User: The target is the probable chemoreceptor glutamine deamidase CheD: MSQAVNVGISDMKIVNVPNGLISYALGSCVGICIIDKAAKIAGMAHIMLPYNNNSDKSNVFKYADTGIDEMIRQMERLGGLRSRMIAKIAGGAKMFDIKGSSTIGNIGERNVAATKETLQKLKIKLFAEDVGLNYGRTITFDSVTGNLTIKSFGKDLKVI

The starting minibinder is: SAAEDARRQIREVTRVLEFVIENKSADGADRLAAEIEDPELRARMQNVLEYLAAQDSREAFQTYLIDAIYAFVYESGVLPESVADDLAARLRQ

Structure prediction before any mutation:
Amino acid sequence: MSQAVNVGISDMKIVNVPNGLISYALGSCVGICIIDKAAKIAGMAHIMLPYNNNSDKSNVFKYADTGIDEMIRQMERLGGLRSRMIAKIAGGAKMFDIKGSSTIGNIGERNVAATKETLQKLKIKLFAEDVGLNYGRTITFDSVTGNLTIKSFGKDLKVI
Amino acid sequence: SAAEDARRQIREVTRVLEFVIENKSADGADRLAAEIEDPELRARMQNVLEYLAAQDSREAFQTYLIDAIYAFVYESGVLPESVADDLAARLRQ
């Protein structure tokens, strides 16, 4: 049995096959899972905000843009190639729906949009997603298969 | 008016989140959530509380609560991010 390494809020982990990655209790945060099967490595980042607009250097993994970029750079240092990498993402729920808000999209939607924009800019193929809606998610990423398993309260397990 | 509704909803959600933060538990928060006037917002708050109550570790509980705090502040459209920072800091005390 391989061990699932926990990826907490604003954190990133990279594992070798056959170890797994788990990120617990995603609400509006997005879990970004990237695998390079030939290099036998997988990464997961748990980002909280869309963009690092204030150049926060204390934790790049808090933000989709700097967090994804750094994860990919670390995977490259471990022998990954962007052309082989595929991504799967989950999270970005709309937690509340405050009436009268003028903000276009909620933070969950903004996190998903920033994640997709960043993956596209970095030329990482997005293969699957389970995003939005209104419920919490726990995700487990399998470094052997590249399967992302999503557990939500009161719902059947989903594999993407 | 939409502005009055937003202010009421912000007060209602703040009250529930502060209760959960102070007690470091979702226990007892359902009574406060039941008082939320808008049925859609009430259901969303109840979903958050149910998921919090289902977490079997302090780390998972704190992760989701911090996520919810930031989501609430940003979705409010009017509260500054420092409010989320303060609430999260109080949780860690």

All structures and outcomes here are model predictions, untested by experiment.

What happens with Q9D and D67F in the binder?

Reply: This variant ranks far worse than the start. Binder D67, on helix 4, originally hydrogen-bonds to the backbone of the target's G27, S28 and C29, and Q9, on helix 1, to the backbone of target K99. Phenylalanine cannot make the aspartate's bonds, a plausible cost, but the variant cannot be placed reliably and neither mutation is tested alone.

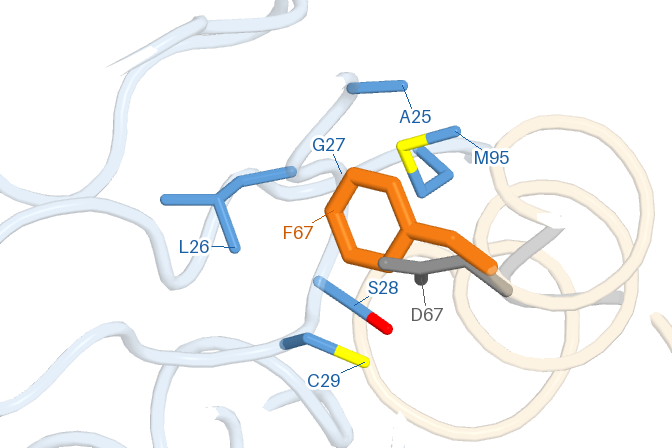
D67F is overlaid on the earlier pose near target G27, S28 and C29, with the old side chain gray, the new one orange and target residues blue. Dashes in these pictures mark polar contacts in a single prediction; some don't hold up in repeat predictions, and the text doesn't count them.

User: What about Y70R?

Reply: It ranks far worse than the start. On helix 4, both side chains rest against target M48, but arginine brings a positive charge close to target K62, so repulsion is a likely cause. The binder also shifts, and its Q9 and V13 lose contacts with the target loop carrying F96, I98 and K99.

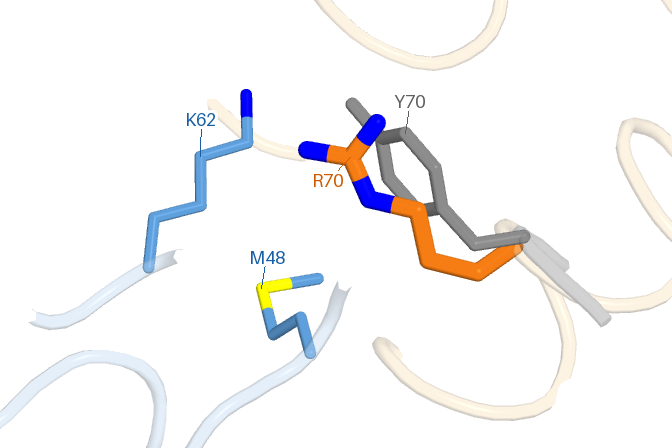
Y70R is shown beside target M48 and K62.

User: How do A71L and Y74V fare together?

Reply: The pair ranks far worse than the start. Within helix 4, the larger L71 meets target F96 instead of M95, while V74 keeps the tyrosine's contact with target I107 but loses L49. The binder moves, again losing helix 1 contacts. Extra bulk at 71 may displace it, though the two effects cannot be separated.

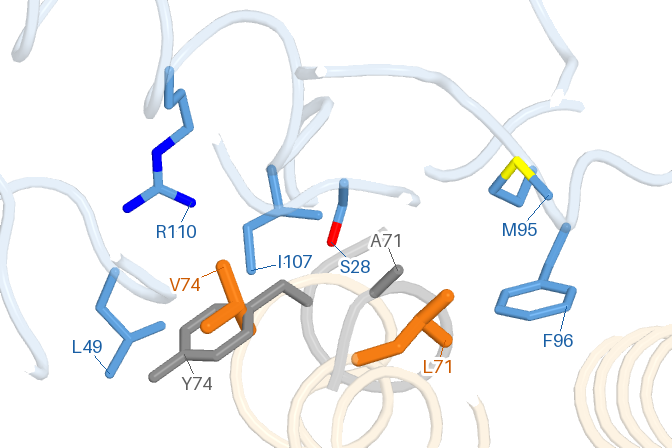
A71L and Y74V appear with target L49, M95, F96 and I107.

User: And L41R with S76L?

Reply: Against the start, this ranks far worse. Binder L41, on helix 3, lies against target F96 and I98, whereas arginine finds no lasting partner. Position 76, on helix 4, only grazes the target as either residue. The pose changes too, perhaps because a charged side chain is a poor cover for that hydrophobic patch.

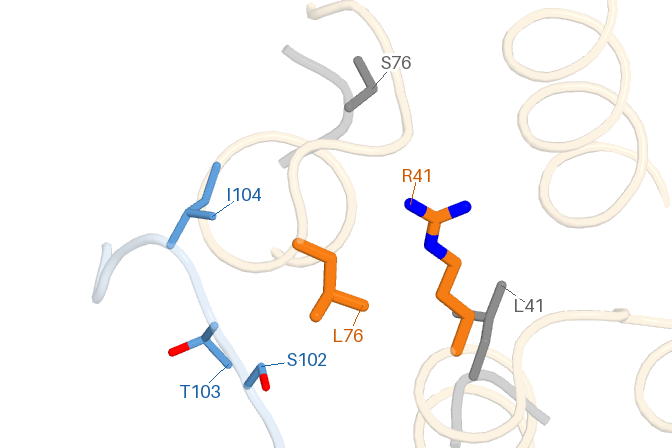
L41R and S76L are shown with target S102, T103 and I104, with the old binder overlaid on the new pose.

User: What do Y64L and G77Q do?

Reply: They rank worse than the start. Binder Y64, on helix 4, spreads across target A25, L26, G27, M95 and G136, while leucine merely brushes A25 and M95. Q77, in a binder loop, settles against target S101, which apparently does not make up for the missing ring.

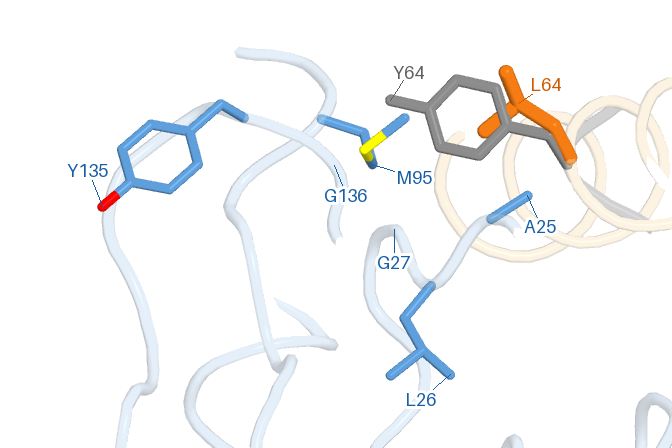
Y64L is shown among target A25, L26, G27, M95 and G136.

User: How about V48M and A68D?

Reply: That combination ranks far worse than the start. Binder V48, on helix 3, sits against target F96, which methionine hardly reaches. On helix 4, A68 only skims target M95 and F96, but D68 presses a carboxylate against the F96 ring, probably an unfavorable place for a charge. Binder L41 also loses its contact with that ring.

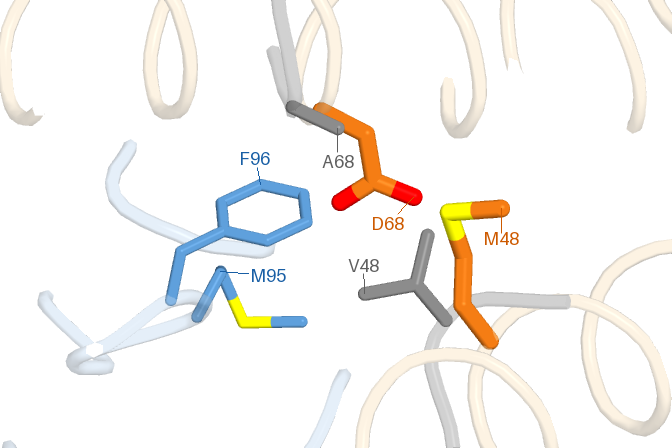
V48M and A68D appear beside target M95 and F96.

User: What if Y64L is paired with Y70V?

Reply: The variant ranks worse, so the start remains the best design so far. Binder L64 retains only target A25, V70 still touches target M48, and binder A54 parts from target F153. Both variants containing Y64L fall behind, suggesting that the broad aromatic contact matters.

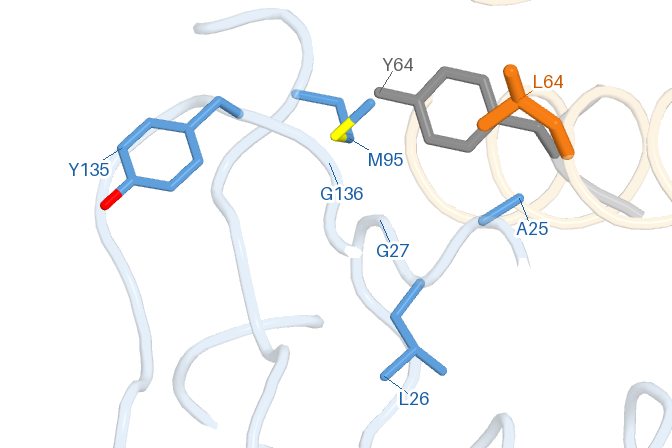
Y64L is drawn with target A25, L26, G27, M95 and G136.

User: What does Y74D do on its own?

Reply: It ranks better and becomes the best design so far. The tyrosine lies against target L49 and I107. Aspartate gives up L49, keeps I107 and forms a salt bridge with target R110. That charge pairing is the likeliest reason for the gain, although the contacts of binder R44 and E75 with target M95 and F96 also rearrange.

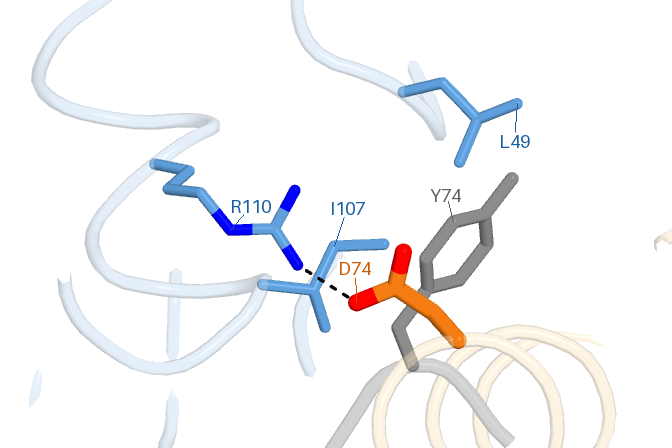
Y74D is shown with target L49, I107 and R110.

User: With D74 in place, what about Y70M and E75D?

Reply: Together they rank far worse than the best design so far. Beforehand, binder Y70 touches target M48, while E75, also on helix 4, lies against target F96 and hydrogen-bonds through its own backbone to target S101. The variant has no dependable predicted placement, so its contacts cannot explain the drop.

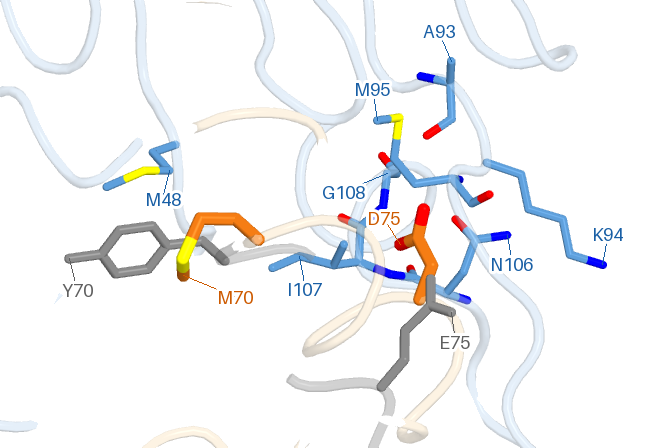
Y70M and E75D are overlaid on the earlier pose near target M48, M95, N106 and I107.

User: And E75W with E81D?

Reply: This ranks worse than Y74D alone. Binder W75 reaches target I98 as well as F96, but binder Q9, R44 and V48 lose contacts with the same loop, possibly because the large ring crowds it. On helix 5, shortening E81 to aspartate removes a salt bridge with target K62. Either change could be responsible.

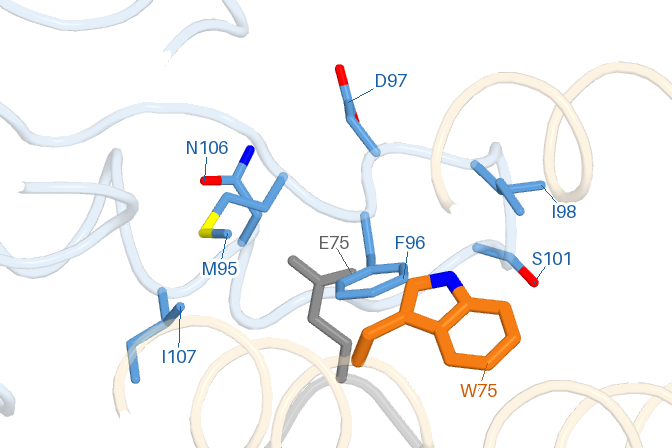
E75W appears with target F96, I98 and S101.

User: How does A6V with E75A compare?

Reply: It ranks better, and both mutations join Y74D in the best design so far. On helix 1, A6 only grazes target K99, whereas valine rests on G100. Binder A75 keeps the contact with target F96, and its backbone now bonds to T103 as well as S101. Binder D74 gains hydrogen bonds to target T103 and I107, though binder F72 loses target I98. A small residue at 75 may let the target loop approach the helix backbone, but V6 could also contribute.

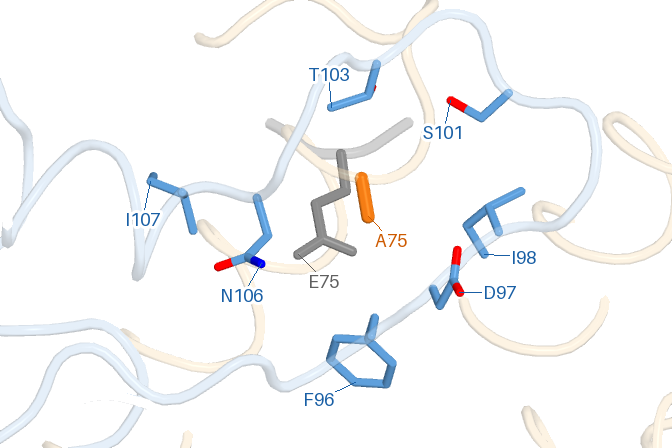
E75A is shown with target F96, S101, T103 and I107.

User: What comes of adding R44N and L91V?

Reply: The result ranks better again, so both are carried forward. On helix 3, R44 bonds to the backbone of target K94 and touches N134. The shorter asparagine instead lies against target M95 and F96 and bonds to the D97 backbone. Target I98 gains binder F72 and A75 as neighbors while losing L41. Position 91, on helix 5, has no persistent target contact either way, so a closer fit at 44 is the more plausible explanation, though it is not isolated.

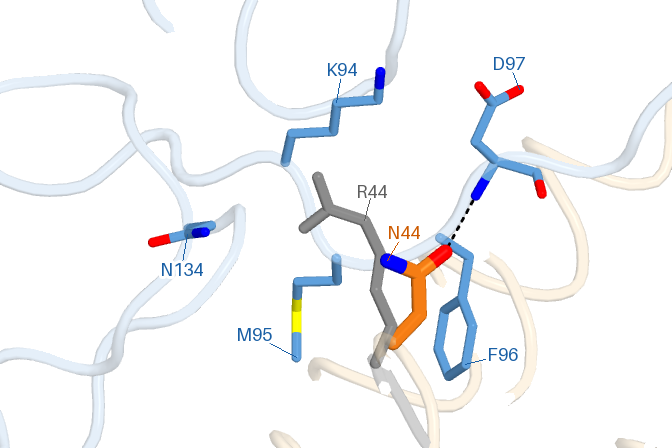
R44N is drawn with target K94, M95, F96, D97 and N134.

User: What about E59K and Y70S?

Reply: They rank far worse than the best design so far. On helix 4, E59 hydrogen-bonds to target N6, and lysine trades that bond for contact with target Y24. Binder Y70 now lies against target M48 and K62, while serine scarcely reaches M48 and L49. Both the lost bond and the lost packing may count.

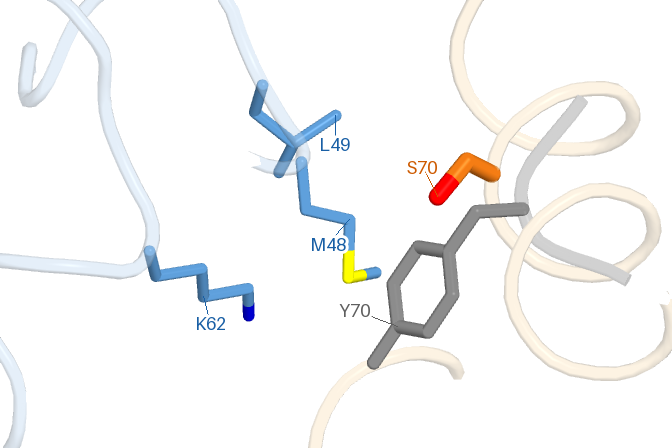
Y70S appears beside target M48, L49 and K62.

User: How does D38Q fare?

Reply: It ranks about the same, and D38 stays. In a binder loop, the aspartate touches target K99 and forms a salt bridge with it. Glutamine keeps the contact without the charge pair, which suggests that this particular bridge adds little.

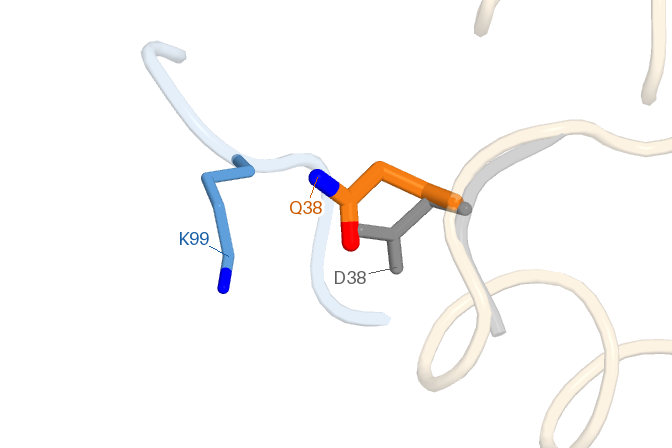
D38Q is shown next to target K99.

User: And D67I with E81Y?

Reply: This pair ranks worse than the best design so far. Binder I67 touches target I9, G27, S28, C29 and M95 but cannot make the aspartate's hydrogen bonds. Binder Y81 rests on target L49 in place of the salt bridge with K62. The new hydrophobic contacts seem not to repay the polar ones lost, though each mutation's share is unknown.

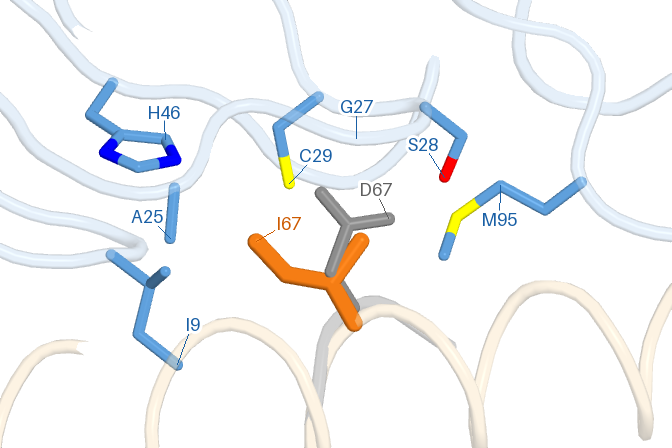
D67I is drawn among target I9, G27, S28, C29 and M95.

User: Which design is best overall?

Reply: The one carrying A6V, R44N, Y74D, E75A and L91V, which ranks far better than the start and has a confidently predicted interface.

Its sequence is: SAAEDVRRQIREVTRVLEFVIENKSADGADRLAAEIEDPELRANMQNVLEYLAAQDSREAFQTYLIDAIYAFVDASGVLPESVADDLAARVRQ

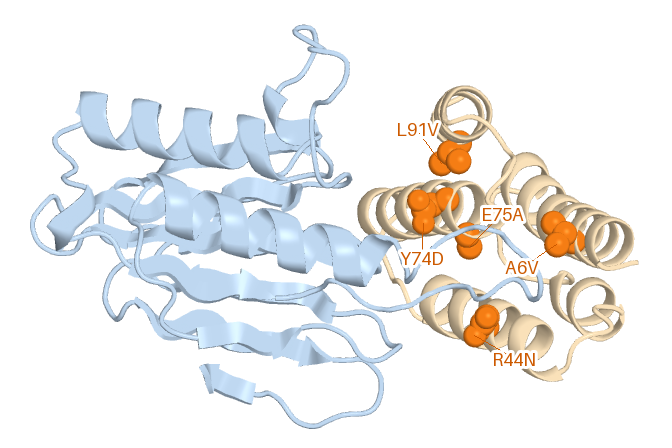
The whole complex shows the target in pale blue and the binder in pale orange, with side chains that differ from the start as orange spheres.

User: What does this target want from a binder?

Reply: The predictions favor a hydrophobic cradle for target F96 and I98, built from binder V6, V13, M45, V48, F72 and A75. Hydrogen bonds line it: binder Q9 and N44 reach the target loop's backbone, and the binder backbone from 74 to 77 meets target S101 to T103. Asparagine at 44 and alanine at 75 are favored, although each arrives with another mutation.

Along helix 4, they favor tyrosine at 64 across target A25 to G27, aspartate at 67 against the backbone of target G27 to C29, and tyrosine at 70 on target M48. Aspartate at 74, facing target R110, is the only gain traced to a single mutation. Glutamates at 59 and 81, facing target N6 and K62, appear worth keeping, while the charge at 38 looks dispensable.

They disfavor a positive charge at 70, next to target K62. With less certainty, because the evidence comes from paired mutations, they also disfavor charges at 41 or 68 beside target F96, extra bulk at 71 or 75, smaller side chains at 64 or 70, and hydrophobic replacements for binder D67.